The target is a DUF1310 family protein from Lactococcus piscium.

Target sequence: MNRQALNDEMVAVVKSDEAHKIVEHEVKSLDEEAFTPEGVIKSYEINYKSIKYNPMGSIMFDVIINRDSNLVVSCSLNKRSGILSSGGVVLSENLVGLTERKGG

Starting minibinder sequence: ERKEKIKDPDGRRFPIELEDGQLVIRISKEEAKNVNLRILVQVLEQFGFEVLDFSKDDEYLYIYIKQQ

Co-folded model of the target and the binder:
Amino acid sequence: MNRQALNDEMVAVVKSDEAHKIVEHEVKSLDEEAFTPEGVIKSYEINYKSIKYNPMGSIMFDVIINRDSNLVVSCSLNKRSGILSSGGVVLSENLVGLTERKGG
Amino acid sequence: ERKEKIKDPDGRRFPIELEDGQLVIRISKEEAKNVNLRILVQVLEQFGFEVLDFSKDDEYLYIYIKQQ
Repeated sequence: MNRQALNDEMVAVVKSDEAHKIVEHEVKSLDEEAFTPEGVIKSYEINYKSIKYNPMGSIMFDVIINRDSNLVVSCSLNKRSGILSSGGVVLSENLVGLTERKGG
Repeated sequence: ERKEKIKDPDGRRFPIELEDGQLVIRISKEEAKNVNLRILVQVLEQFGFEVLDFSKDDEYLYIYIKQQ
């Protein structure tokens, strides 16, 4: 498989309904009111140019929140026997600040 | 304080702190009872962190890491 075909395969996985459901679940875990007027998260978009393959078996990519490049969910997806699951995430500092409540 | 956080597959969030040039994750004794450390290390490694060492005191477990 050449590099173009591998990249196309990873893009297809990340564009899948299953991947979008995993991403949406992650986003909702940060803000249960996401995509509503009451939420602090208004939109997400997958940065398809950020897709990287970890030879240990995961697909890595960034999700940009509110069209703000400082608000990032970095995702890891594992695919085993055709089943896609989250391998954990990294939340950028500004995203943590946006989504955590202030005391007082 | 707002810090970058790593989140394991169970949804537990861990701030990544910088102390004297050393990245560290600090986990309370109570929370450490419920954390699968092997899985947390796997998540850290997937995101390009190398786990250097562990230590603990009366209150915390410490995981020392660096970014590759």

Every structure and binding outcome described here was computed, and none comes from an experiment.

The binder variant K3D+R13K was predicted to bind much worse than the starting sequence. K3, in a loop, had only grazed target E93 and V96, while R13, in the second strand, had hydrogen-bonded to the backbone of target S29. The variant could not be placed reliably on the target. Repulsion between D3 and E93 was possible, but the two substitutions could not be separated.

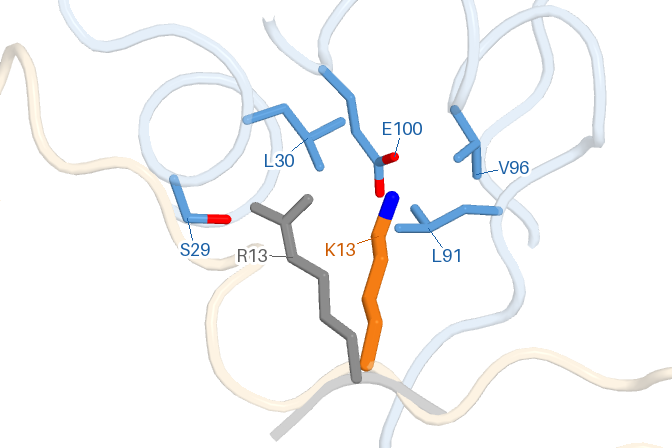
R13K is shown near target S29, L30 and E100, with the variant overlaid on the parent pose, the old side chain gray, the new one orange and target residues blue. Only one of the repeated predictions is pictured each time, with dashes for its possible hydrogen bonds; only those that persist from model to model count as bonds in the text.

Q46L was predicted to bind much worse, and its position on the target was also uncertain. Q46, in the binder's second helix, had hydrogen-bonded to target S76. Leucine has no polar side-chain atoms, so it probably suited this serine- and asparagine-rich patch poorly.

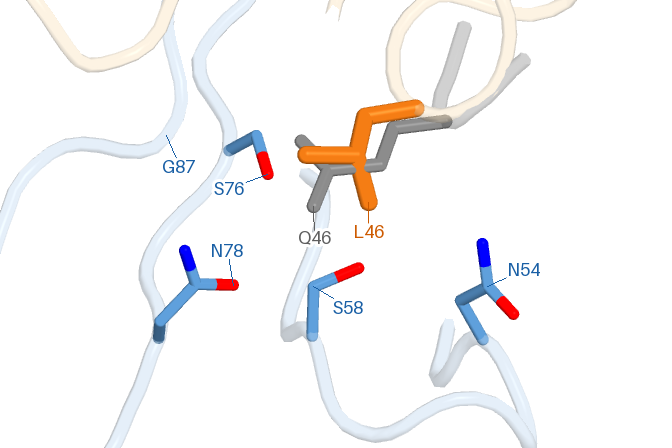
Q46L is shown near target N54, S58, S76 and N78, with the variant overlaid on the parent pose.

For R2F+K3R, the prediction was much worse binding. R2, in the binder's opening loop, had rested against target G97, whereas F2 only brushed E93. R3 stayed as marginal as the lysine had been. These small contact changes did not account for so large a decline.

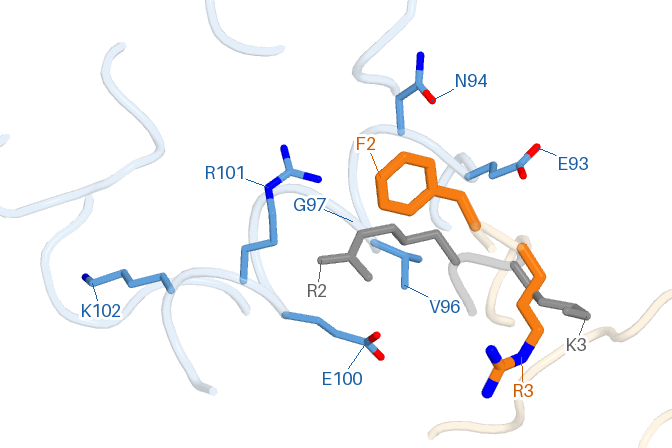
R2F+K3R is shown beside target E93, V96 and G97.

K3F+F47N was predicted to bind much worse. F47, in the second helix, had covered target M60, S74 to S76 and G88 to V90. N47 kept the V90 contact and hydrogen-bonded to S76 and the G87 backbone, while binder Q46 exchanged its bond to S76 for bonds to S58 and N78. F3 hardly reached the target. Either the lost aromatic packing or an exposed phenylalanine in the loop could have been costly.

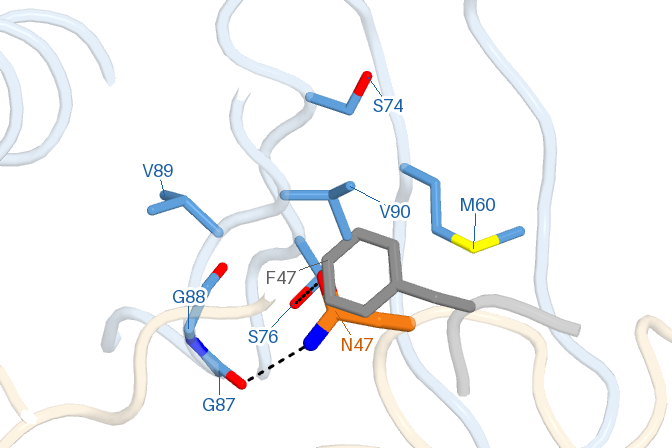
F47N is shown among target M60, S76, G87 and V90.

E4R was predicted to bind better and became the parent sequence. The loop glutamate had lain against target V90 and S92, and arginine retained only the S92 contact. Reversing the charge near target E93 may have helped, although no salt bridge appeared.

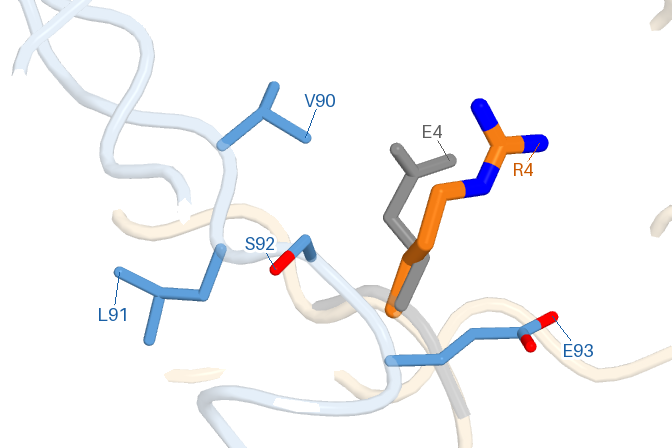
E4R is shown beside target V90, S92 and E93.

Much worse binding was predicted for K5W+Q46H. K5, in the first strand, had paired its backbone with target L91, leaned on L91 and V96, and formed a salt bridge with E100. W5 kept the pairing but lost the salt bridge and lay against E93 and V96. H46 gave up M60 and S76 for contacts with N54, S58, N78 and G87. The whole binder shifted, and K7 lost its hydrogen bond to target S29, suggesting that one or both rings fitted poorly.

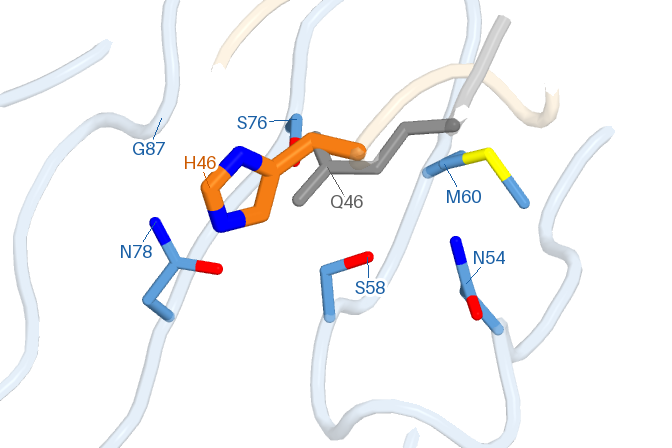
Q46H is shown among target N54, S58, M60, S76 and N78.

K5V+P9Y was predicted to bind worse. V5 preserved the backbone pairing and the contacts with target L91 and V96, but could not form the salt bridge. Y9 met target G87, as the loop proline had. Elsewhere, binder I6 left V90 and R13 released S29. Removing proline may have loosened the loop, though its effect was not isolated.

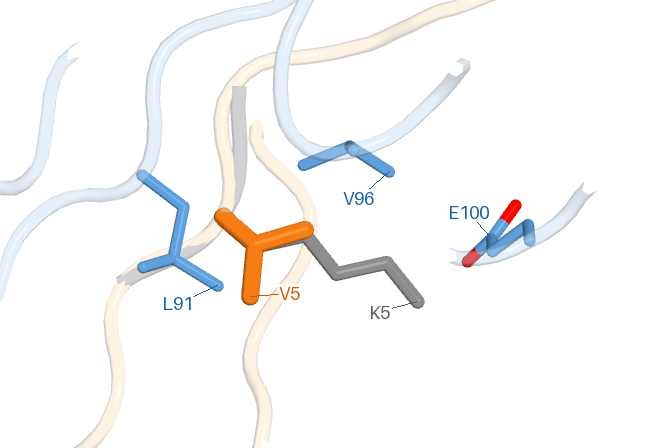
K5V is shown beside target L91, V96 and E100.

E1H+K7I was predicted to bind about as well as the parent sequence, which was retained. The terminal E1 had only skimmed target V96 and G97, and H1 made no lasting contact. In the first strand, I7 lost the lysine's salt bridge to E26 and hydrogen bond to S29, but kept its backbone bond to V89 and nestled against V89 and L91. Nonpolar contact may have offset the polar losses.

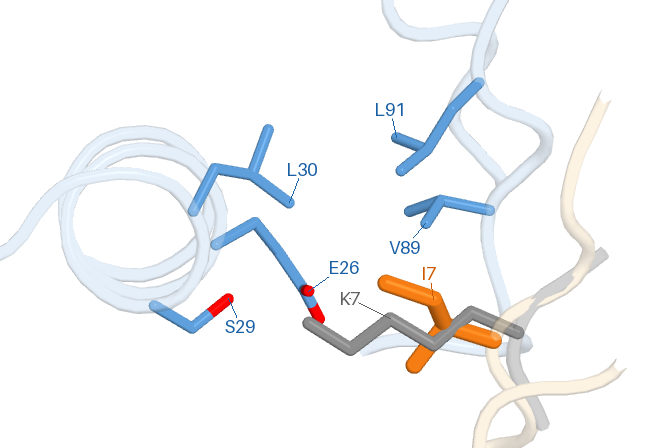
K7I is shown with target E26, S29, V89 and L91.

R13N left predicted binding essentially unchanged and was not adopted. The shorter asparagine lost the hydrogen bond to the target S29 backbone and found no stable partner, and binder I6 slipped off V90. The arginine's bond therefore appeared dispensable.

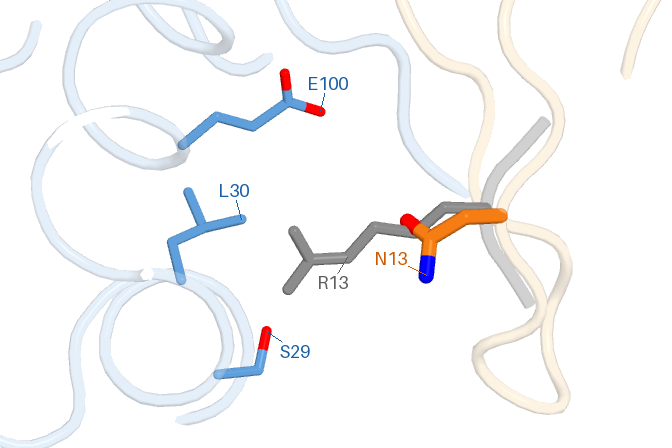
R13N is shown near target S29, L30 and E100.

K5A+V43A was predicted to bind better and replaced the parent sequence. A5 kept only the backbone pairing with target L91, giving up the lysine's packing and salt bridge. In the second helix, V43 had lightly touched target G87 and G88, and A43 just reached G87. Binder R13 switched its hydrogen bond from S29 to T99, while Q46 moved from M60 to M56 and gained a bond to N78. Smaller side chains may have let the binder settle differently, but neither substitution was tested alone.

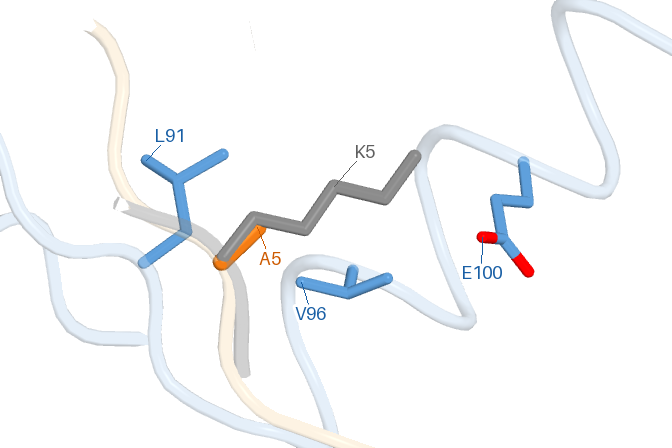
K5A is shown beside target L91, V96 and E100.

K3N+F47N was predicted to bind better and was carried forward. N3 remained at the fringe of target E93 and V96. N47 traded the broad phenylalanine contact for hydrogen bonds to S76 and the backbones of G87 and G88, while still touching V90. Binder Q46 released S76 and bonded through its backbone to S58, the E45 backbone bonded to N54, and P9 reached G88.

Glycines leave the backbone accessible, which plausibly suits a small amide. Yet F47N had also been part of a much poorer variant. The contrast could reflect asparagine rather than phenylalanine at position 3, or the intervening E4R, K5A and V43A.

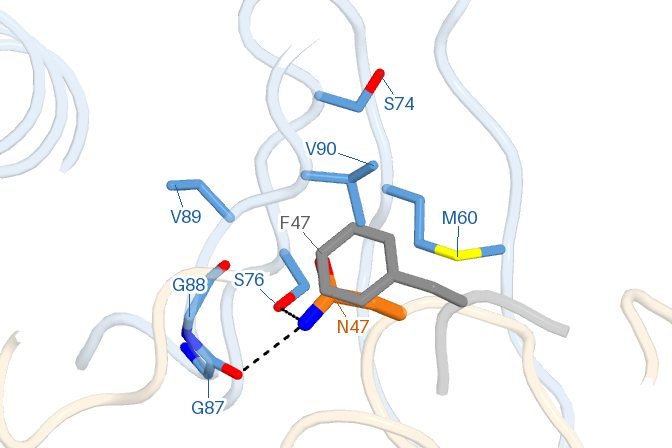
F47N is shown with target S76, G87, G88 and V90.

N3W+N47L was predicted to bind much worse. L47 lay against target C75, S76 and G88 to V90, without the asparagine's hydrogen bonds. W3 spread across V72, S74 and V90 to S92, and the loop rearranged, with the backbones of binder R2 and R4 bonding to E93 and L91. R13 lost L91 and T99. The added nonpolar contact evidently did not compensate for the altered loop, the missing bonds, or both.

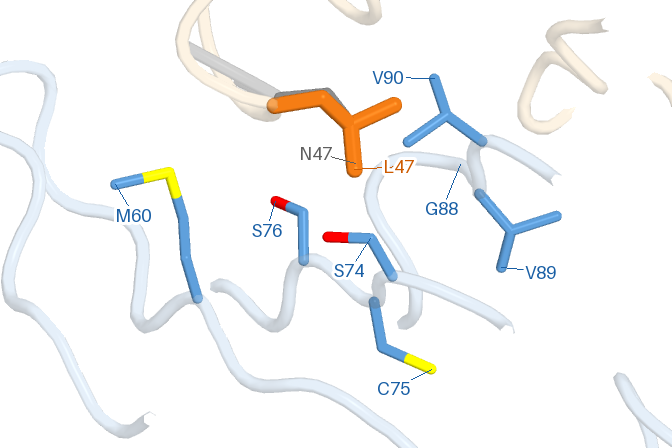
N47L is shown among target C75, S76, G88, V89 and V90.

Predicted binding was about the same with Q42S, and the parent sequence stood. Neither glutamine nor serine at this position in the second helix engaged the target consistently, so there was little to gain or lose.

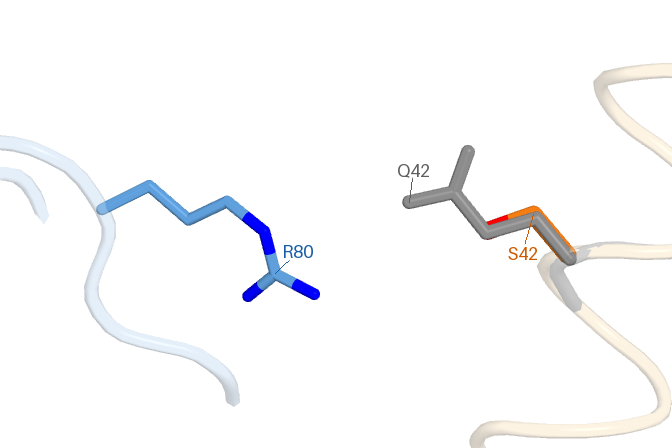
Q42S is shown near target R80.

The variant K7Y+N47A was predicted to bind much worse. Y7 kept the backbone bond to target V89, but lost the lysine's hydrogen bonds to S29 and rested on L91. A47 touched only G88, and binder P9 lifted away from G87 and G88. Since an earlier variant had tolerated losing K7, the missing N47 bonds were a plausible cause, although the bulky tyrosine could also have contributed.

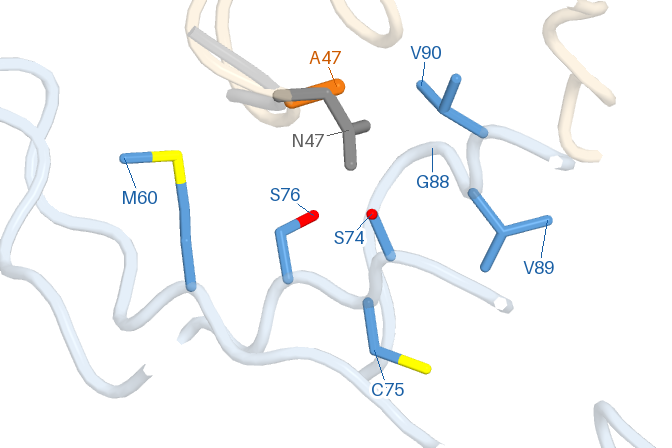
N47A is shown near target S76, G88 and V90.

A5L made no clear difference to predicted binding and was not kept. Leucine maintained the backbone pairing and restored side-chain contact with target L91 and V96. Binder I6 regained V90 and K7 its salt bridge with E26, but R13 lost L91 and T99. These changes may have cancelled, and they suggested that alanine's small size was not essential here.

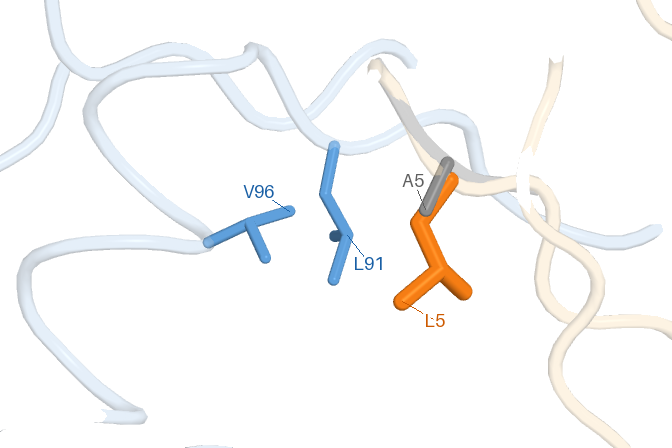
A5L is shown beside target L91 and V96.

R13Q was predicted to bind much like the parent sequence, so arginine stayed. It had leaned on target L91 and hydrogen-bonded to T99, whereas glutamine only brushed L30 and L91. Binder K7 also lost its packing against V89. As with R13N, the contacts at position 13 seemed to contribute little.

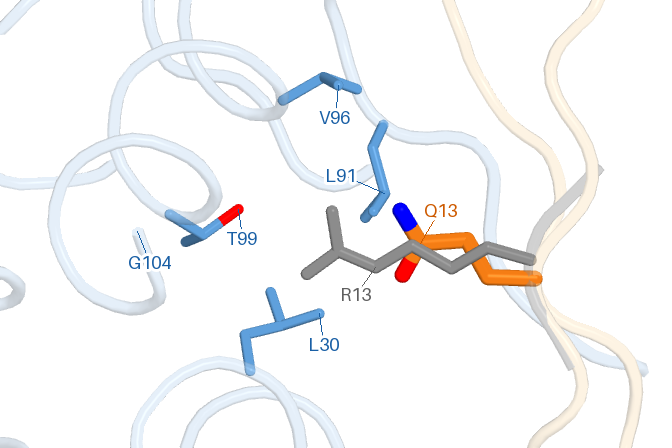
R13Q is shown near target L30, L91 and T99.

With N3T, predicted binding was again little changed, and the substitution was not adopted. Threonine, like asparagine, made only glancing contact with target E93 and V96, consistent with either small, neutral side chain being acceptable in this loop.

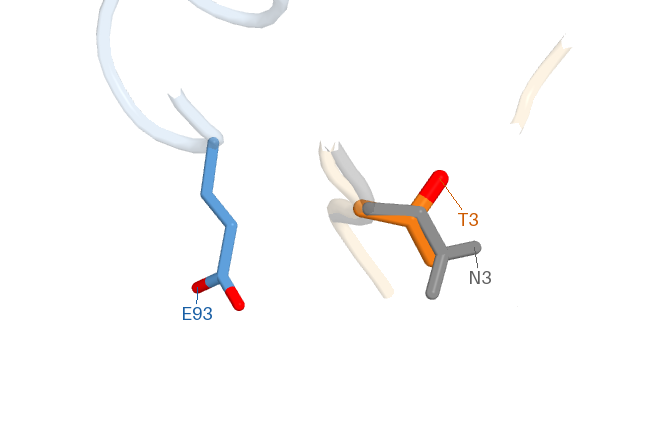
N3T is shown near target E93.

The best design overall carried K3N+E4R+K5A+V43A+F47N. It had a confidently modelled interface and was predicted to bind much better than the starting sequence.

Final minibinder sequence: ERNRAIKDPDGRRFPIELEDGQLVIRISKEEAKNVNLRILVQALEQNGFEVLDFSKDDEYLYIYIKQQ

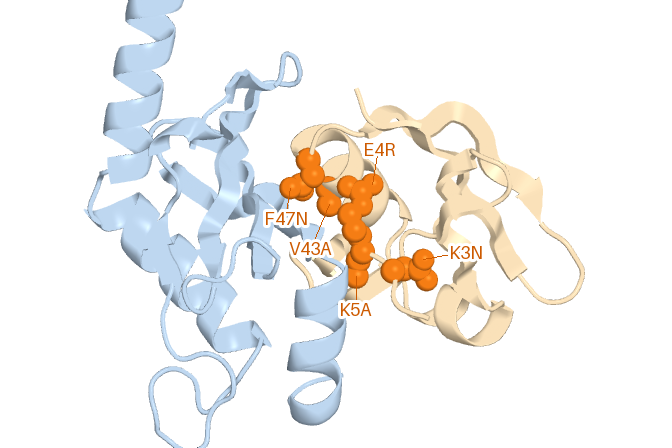
The final complex is shown with the target pale blue, the binder pale orange and the side chains that differ from the start as orange spheres.

For this target, the predictions favor a binder that pairs a strand with target V89 and L91 through the backbones of positions 7 and 5. The side chains there had some freedom: alanine and leucine were comparable at 5, and variants with lysine or isoleucine at 7 fared alike. Arginine was preferred to glutamate at 4, beside target S92. Binder P9 and F49 supplied packing against target G87 and G88 and against V90, respectively, although neither was tested alone.

The predictions also favor amides where the second helix meets the target's polar, glycine-containing strand surface. Glutamine at 46 bonded to target N78 and, through its backbone, to N54 and S58. Asparagine at 47 bonded to S76, G87 and G88, in a design with alanine at 43 and a small, neutral residue at 3. Positions 13 and 42 tolerated neutral polar replacements.

The clearest substitution to avoid is leucine at 46. Leucine or alanine at 47, histidine at 46, aromatic residues at 2, 3, 5, 7 or 9, and aspartate or arginine at 3 also warrant caution. All appeared in variants predicted to bind worse, but always alongside a second substitution.